Student: The target is a TPR repeat-containing protein from Desulfovibrionaceae.

Target sequence: MPALKDSSTPHVAGGAGSAAGFEQQIEETKKLLESQPDSVNLWTKLGNLYFDTDQYAKAIDAYSKSLAIEPDNAHVLTDLGVMYRRSGNPQKAVENFDKAILAAPKHETARLNKGIVLYYDLKDKAGAIQAWNGLVQMNPGARTPNGKLVKDMIRDLS

Starting nanobody, numbered sequentially: QVQLQESGGGLVQAGGSLRLSCAASGSLSSFGKVGWYRQAPGKQRELVAAIASSGIIVYANSVKGRFTISRDNAANTVYLQMNSLKPEDTAVYYCNVKAGRGVPLGADYWGQGTQVTVSS

Structure prediction before any mutation:
């Protein structure tokens, strides 16, 4: 007698299955790194997995190893800066955003993030406005994630 | 500015269940990451569960298998189903939203918290 299956609720990614998928990807990446310890892509992937799950110290370590191999990756530098901010080190966050801007002067996210950390974390309004003016000079149409023009944000804060 | 409002906390006996809700005043789909944190008296705030923008979900080891995080973007709400509750789960639970990876930063948003008390 065949059993009826009742599959009625779309499950939220959650519980053991979704957690195992994330943890499995971390363990697989770490295992690959045992045999490929100089892979910039695997270190960046590991950093991304730790970033996405709020494992700040582990993300910092993985991204730092990626940058030891390829020091001028503006995207990795920007993500490392975010991890430093979230771990309570806004000065190192700004340092890494500055490195990202040096490596890729047109990197809009790094410029916006630098201003955000200067303004909110370091209470440096003038420095924040300078960073955002640099962004607006490069791209007058630059917007915050909420759709507000950066130049309008500067005006409203000045 | 986004406001987050937690609800569903309370007093429950050990082994019981609670479902926490976090309603957002703005669209949750515009945030890359949603999470639940808790803070017990005298302790640092700690991550309980999060959903990254990629859809990856993480749980603290202490709640794995007992708690389930979910989000309903149409209702602009994040949930935490807490089963098999223990006295060690007693804490103020906070909802949090923040920028995901690759998204420009904004201010992080926190709710005011909801108390969960688990009695023996």
């Amino acid at each position: 007698m065949p059993a009826l299956k009742d599959s009625s609720t779309p499950h939220v990614a959650g519980g053991a299955g979704s957690a195992a998928g994330f943890e499995q990807q971390i363990e697989e990446t770490k295992k690959l790194l045992e045999s490929q310890p100089d892979s910039v892509n695997l270190w960046t992937k590991l950093g991304n997995l730790y970033f996405d799950t709020d494992q700040y110290a582990k993300a910092i370590d993985a991204y730092s190893k990626s940058l030891a191999i390829e020091p001028d990756n503006a995207h990795v530098l920007t993500d490392l800066g975010v991890m430093y901010r979230r771990s309570g080190n806004p000065q190192k966050a700004v340092e890494n955003f500055d490195k990202a801007i040096l490596a890729a002067p047109k990197h809009e996210t790094a410029r916006l993030n630098k201003g955000i950390v200067l303004y909110y974390d370091l209470k440096d309004k003038a420095g924040a406005i300078q960073a955002w003016n640099g962004l607006v000079q490069m791209n007058p149409g630059a917007r915050t994630p909420n759709g507000k023009l950066v130049k309008d944000m500067i005006r409203d804060l000045s | 500015q986004v406001q987050l409002q937690e609800s569903g906390g309370g007093l429950v006996q050990a082994g019981g269940s609670l479902r926490l809700s976090c309603a957002a005043s703005g669209s949750l789909s515009s945030f890359g990451k949603v999470g639940w944190y808790r803070q017990a008296p005298g302790k640092q705030r700690e991550l309980v569960a999060a959903i990254a923008s990629s859809g990856i979900i993480v749980y603290a080891n202490s709640v794995k298998g007992r708690f389930t995080i979910s989000r309903d973007n149409a209702a602009n709400t994040v949930y935490l189903q807490m089963n098999s509750l223990k006295p060690e789960d007693t804490a103020v639970y906070y909802c949090n939203v923040k920028a995901g990876r690759g998204v420009p930063l904004g201010a992080d948003y926190w709710g005011q918290g909801t108390q969960v008390t688990v009695s023996s």

Tutor: Every structure and binding outcome here is a computational prediction, and none has been measured.

Student: What does I57K do? The binder's Ile57, in CDR2, rests against the target's Ala13.

Tutor: It scores level with the template, our best design so far, which stays. Lys57 only grazes target Ala19, the pose shifts, and binder Lys98 loses its salt bridge to target Asp54.

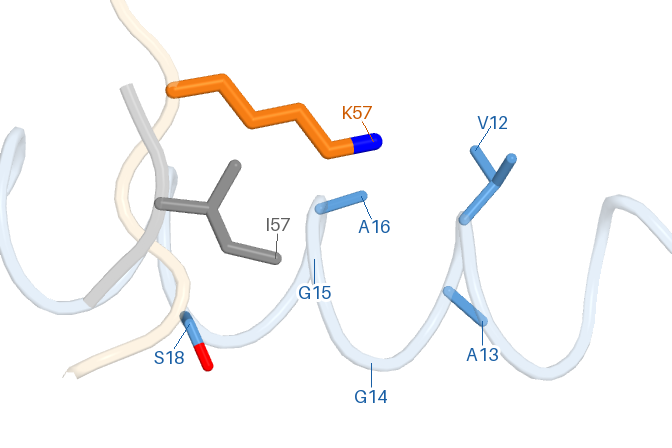
I57K near target Val12 to Ala16 and Ser18, with the old side chain gray, the new one orange and target residues blue. The close-ups each come from a single predicted structure, whose polar contacts are dashed; some don't hold up in repeat predictions, and the text doesn't count them.

Student: What about P104L with G106T, in CDR3? Pro104 packs against the target's Thr109, Leu112 and Pro145, and Gly106's backbone hydrogen-bonds to target Arg85.

Tutor: The pair is predicted to diminish binding. No reliable pose emerges, and this candidate alone cannot separate the mutations.

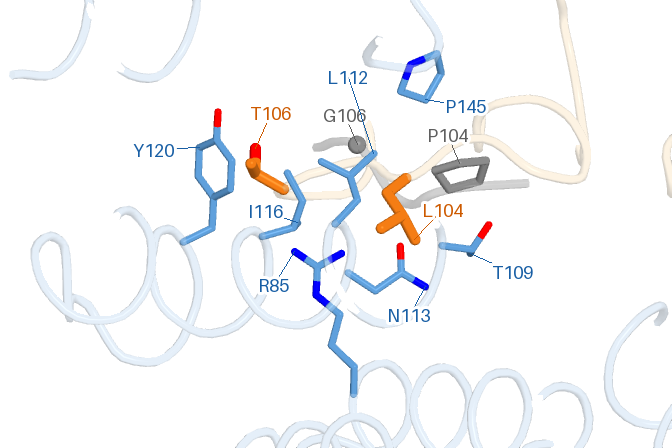
P104L and G106T laid onto the template's pose, near target Arg85, Thr109, Leu112 and Pro145.

Student: And L105S? Leu105 lies against target Val82, Asn113 and Ile116, with a backbone hydrogen bond to Asn113.

Tutor: Predicted affinity decreases sharply, and the placement becomes uncertain. Small, polar serine probably cannot fill the largely hydrophobic patch that leucine fits.

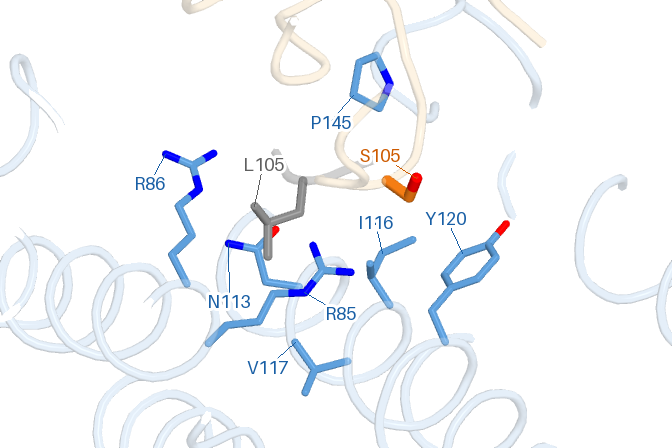
L105S laid onto the template's pose, near target Arg85, Asn113, Ile116 and Val117.

Student: Suppose P104L alone replaces the proline beside target Thr109, Leu112 and Pro145?

Tutor: Predicted binding is about unchanged, so Pro104 stays. The pose shifts, and Leu104 takes over Leu105's contact with target Val82 and its backbone bond to Asn113. This suggests that the earlier pair suffered from G106T or from the combination.

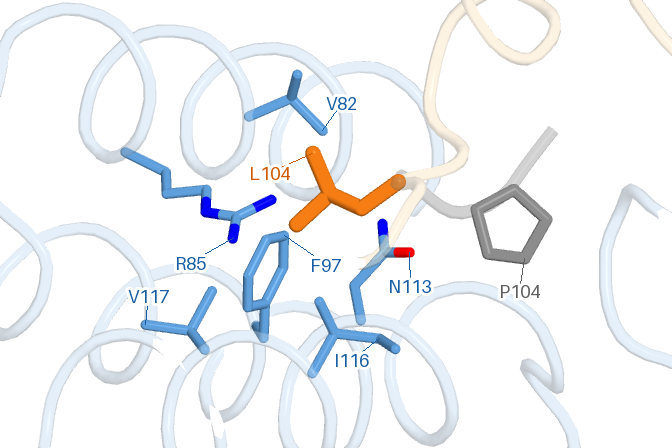
P104L with the old binder laid onto the new pose, near target Val82, Phe97, Asn113 and Ile116.

Student: How about I57F with L105Y, putting aromatic rings at the contacts with target Ala13 and the Val82 patch?

Tutor: That candidate scores below the template and has no dependable pose. Tyrosine may be too bulky for the patch, but Phe57 could also contribute.

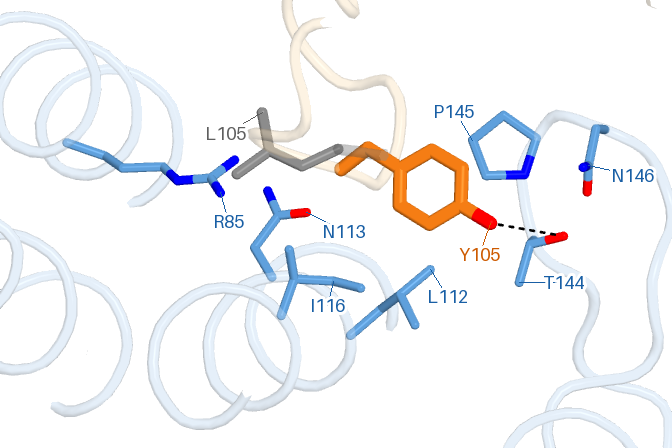
L105Y near target Arg85, Leu112, Asn113 and Ile116.

Student: What if L105W alone replaces the leucine against target Val82 and Ile116?

Tutor: It is predicted to bind worse, again without a trustworthy pose. Tryptophan is hydrophobic too, so size and shape apparently matter here.

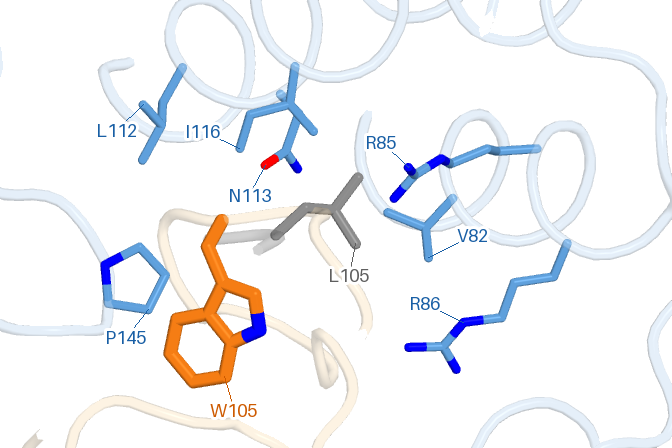
L105W near target Val82, Arg85, Asn113 and Ile116.

Student: In CDR3, Ala99's backbone hydrogen-bonds to target Arg86. What does A99T do?

Tutor: Predicted affinity holds steady, and we keep alanine. Threonine preserves the bond, which needs no particular side chain, and adds contact with target Pro145 to no evident benefit.

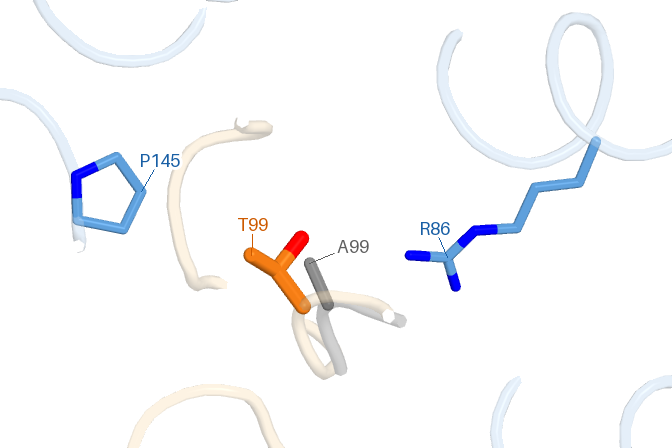
A99T beside target Arg86 and Pro145.

Student: And Y59H, where the CDR2 tyrosine just brushes target Ala19?

Tutor: It scores about the same and is not kept. His59 has no consistent partner, so the tyrosine ring probably contributes little.

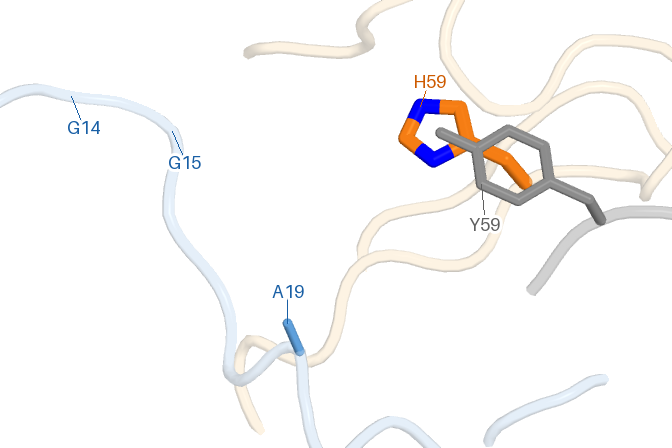
Y59H near target Gly14, Gly15 and Ala19.

Student: What about A99G with L105V, at the backbone bond to target Arg86 and the Val82 patch?

Tutor: Together they are predicted to diminish binding, with no clear pose. Valine may reach less far than leucine, and glycine may loosen the loop, but neither is isolated.

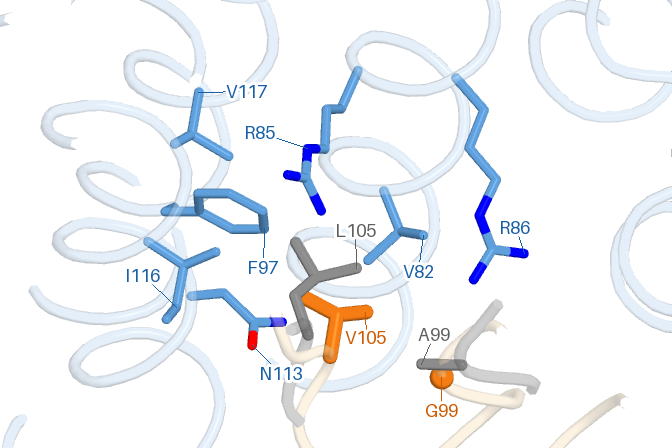
L105V and A99G near target Val82, Arg86, Asn113 and Ile116.

Student: What happens when I57A trims the side chain touching target Ala13?

Tutor: It is predicted to boost binding and becomes the template. Ala57 makes no lasting contact with the target, so the contacts do not explain the gain.

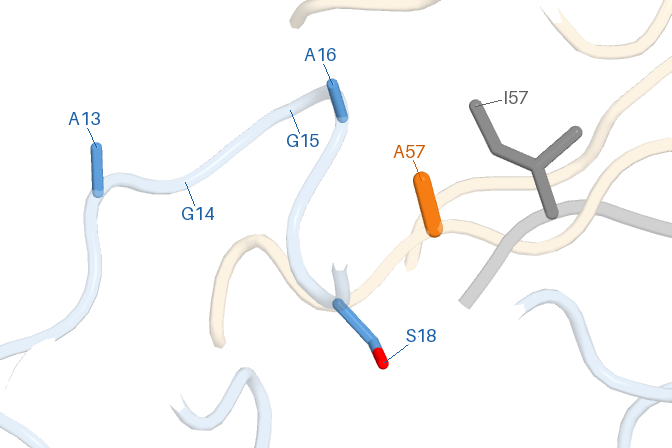
I57A near target Ala13 to Ala16 and Ser18.

Student: Does A57T change anything at that now unengaged position?

Tutor: It scores level with the template, so alanine stays. Threonine finds no regular partner either.

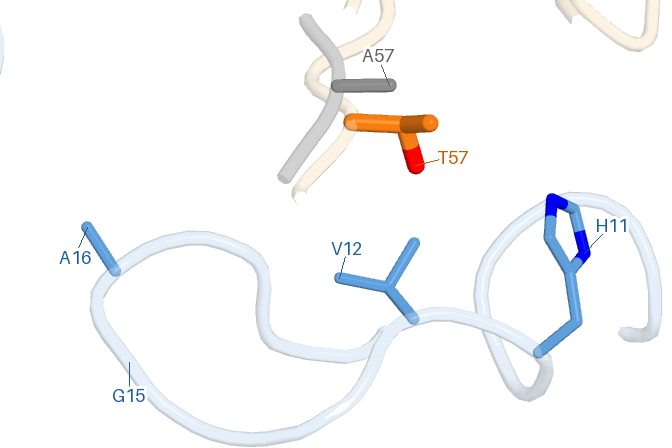
A57T near target His11, Val12, Gly15 and Ala16.

Student: Next door in CDR2, Val58 leans on target Thr53. What about V58L?

Tutor: Predicted affinity increases, and Leu58 joins the template. It packs against target Asp52, as binder Arg101 now does too. The longer side chain may make for a snugger fit around that aspartate.

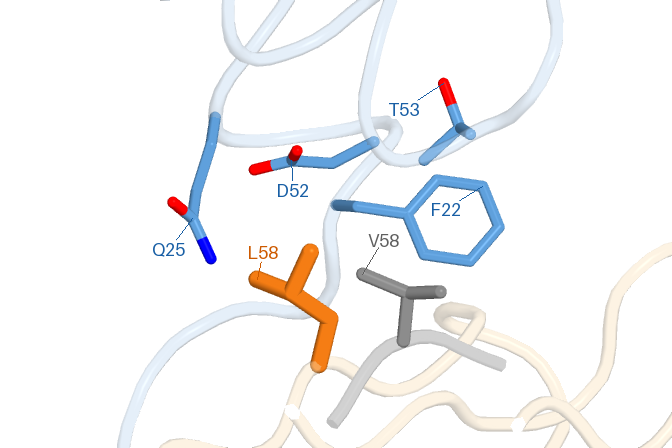
V58L near target Phe22, Gln25, Asp52 and Thr53.

Student: And S30Q in CDR1, where serine touches target Pro145?

Tutor: Predicted binding hardly moves, so serine remains. The pose shifts and glutamine reaches target Asn146 as well as Pro145, but a wider contact need not be a better one.

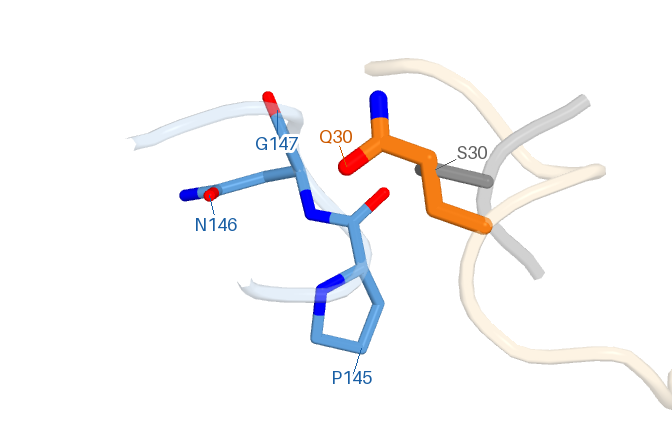
S30Q beside target Pro145, Asn146 and Gly147.

Student: What about A57V with R101K? Ala57 has no steady partner, while Arg101 in CDR3 lies against target Asn48, Phe51, Asp52 and Asp79, forming a salt bridge with Asp52.

Tutor: The pair scores about the same and is not adopted. Val57 stays unengaged, and Lys101 keeps the packing except at Asp52, where the salt bridge also goes. In the shifted pose, binder Leu58 meets target Phe22, which may compensate.

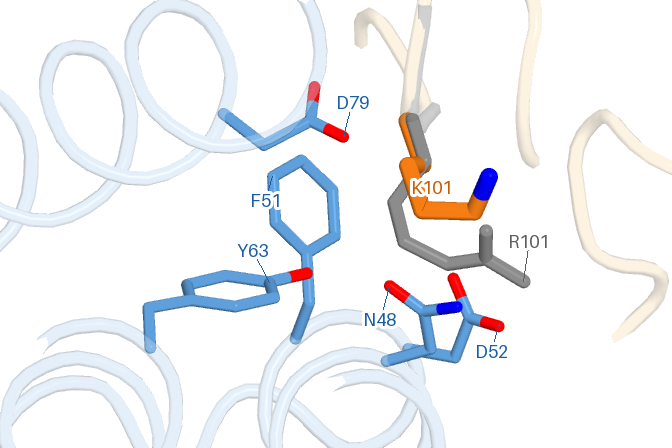
R101K near target Asn48, Phe51, Asp52, Tyr63 and Asp79.

Student: Gly102 in CDR3 only skims target Asp79 and Thr109. What does G102N do?

Tutor: It is predicted to bind better, and we carry it forward. Asn102 packs against target His75 and hydrogen-bonds to His75 and Asp79, with a backbone bond to Asp79 too. Its amide can both donate and accept hydrogen bonds, which probably suits this polar spot.

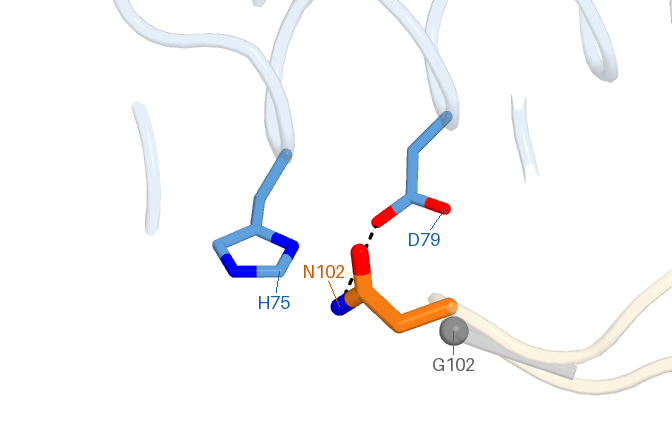
G102N beside target His75 and Asp79.

Student: How about A57I with A99T? Ala57 is still free, and Ala99's backbone bonds to target Arg86.

Tutor: Predicted affinity is about unchanged, so the template stays. Ile57 has no stable contact, and Thr99 only brushes target Phe51 and Arg86. Binder Asp108 gains a salt bridge to Arg86, while Asn102 loses a hydrogen bond to target Asp79. Since isoleucine returns without a net cost, position 57 offers no simple size rule.

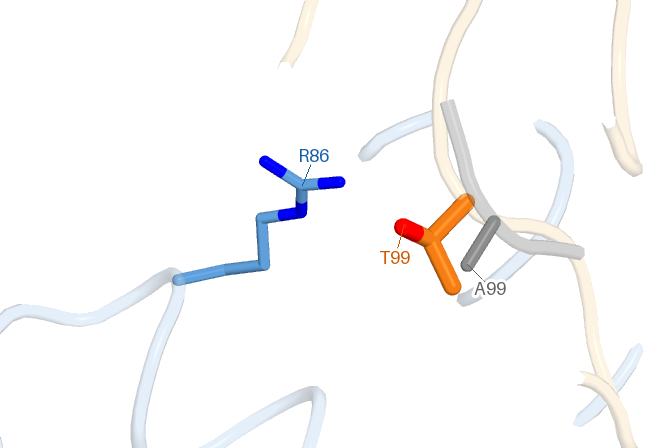
A99T beside target Arg86.

Student: And K33R with V103A? Lys33 in CDR1 hydrogen-bonds to target Asp52's backbone and forms a salt bridge with Asp54. Val103 in CDR3 grazes target Thr109 and Asn113.

Tutor: This candidate scores above the template and replaces it. Both new residues keep their predecessors' contacts, while binder Pro104 leaves target Thr109 and binder Lys98 comes near the like-charged target Arg86. Those changes do not explain the gain, and neither mutation can be credited alone.

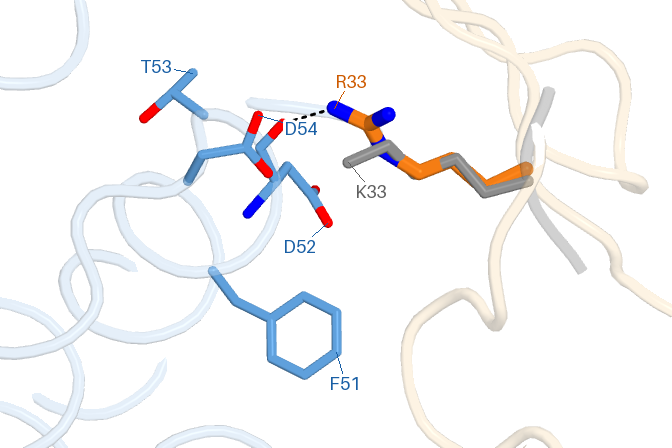
K33R near target Phe51, Asp52, Thr53 and Asp54.

Student: What about G106K? Gly106 now makes only glancing contact with target Arg85 and Pro145.

Tutor: Predicted affinity decreases, so glycine stays. Lysine packs against Pro145 and hydrogen-bonds to target Asn146, but the pose shifts and binder Ser30 loses its bond to Pro145's backbone. Together with the G106T pair, this suggests that the loop needs glycine's small size or flexibility.

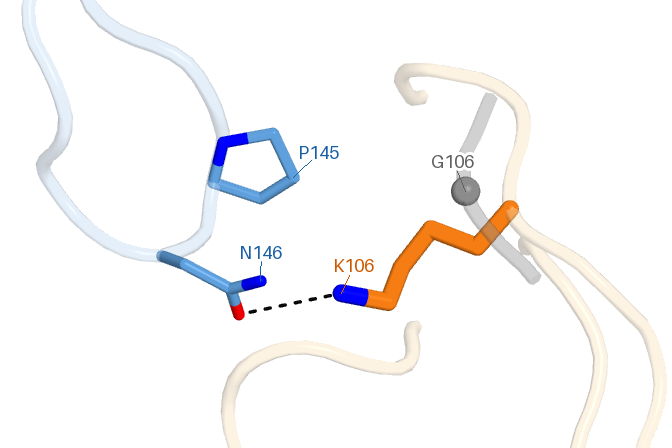
G106K beside target Pro145 and Asn146.

Student: Which design is best overall?

Tutor: The one carrying K33R, I57A, V58L, G102N and V103A. It is predicted to bind far better than the start, with a confidently modelled interface.

Final sequence: QVQLQESGGGLVQAGGSLRLSCAASGSLSSFGRVGWYRQAPGKQRELVAAIASSGIALYANSVKGRFTISRDNAANTVYLQMNSLKPEDTAVYYCNVKAGRNAPLGADYWGQGTQVTVSS

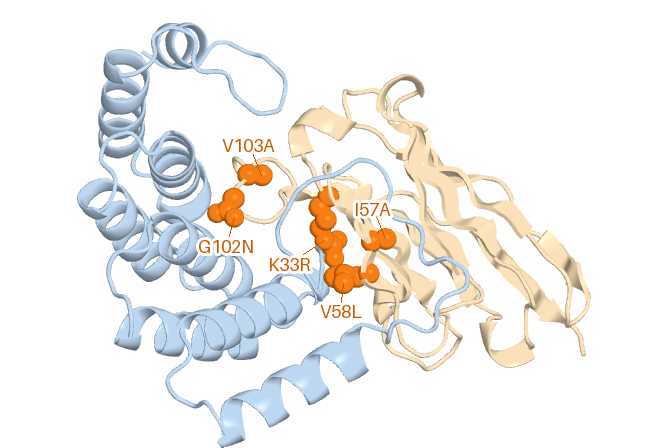
The final complex, with the target pale blue, the binder pale orange and side chains that differ from the start as orange spheres.

Student: So what does this target want from a binder?

Tutor: The predictions favor leucine at binder position 105, against target Val82, Arg85, Asn113 and Ile116. They also favor asparagine at 102, hydrogen-bonding to target His75 and Asp79, and leucine at 58, beside target Asp52.

Positive side chains meet the target's acidic residues: binder Arg33 and Lys98 pair with Asp54, and Arg101 with Asp52, although a candidate with lysine at 101 scores similarly. Around these, binder Tyr37 hydrogen-bonds to Asp54, framework residues Leu47 and Ala60 cover target Phe22, and Ser30 and Pro104 touch target Pro145.

Binder positions 30, 57, 59, 99 and 104 tolerate some substitution. The predictions argue against shrinking or enlarging Leu105, since every candidate that changes it scores lower, and against replacing Gly106 with lysine or, less certainly, threonine.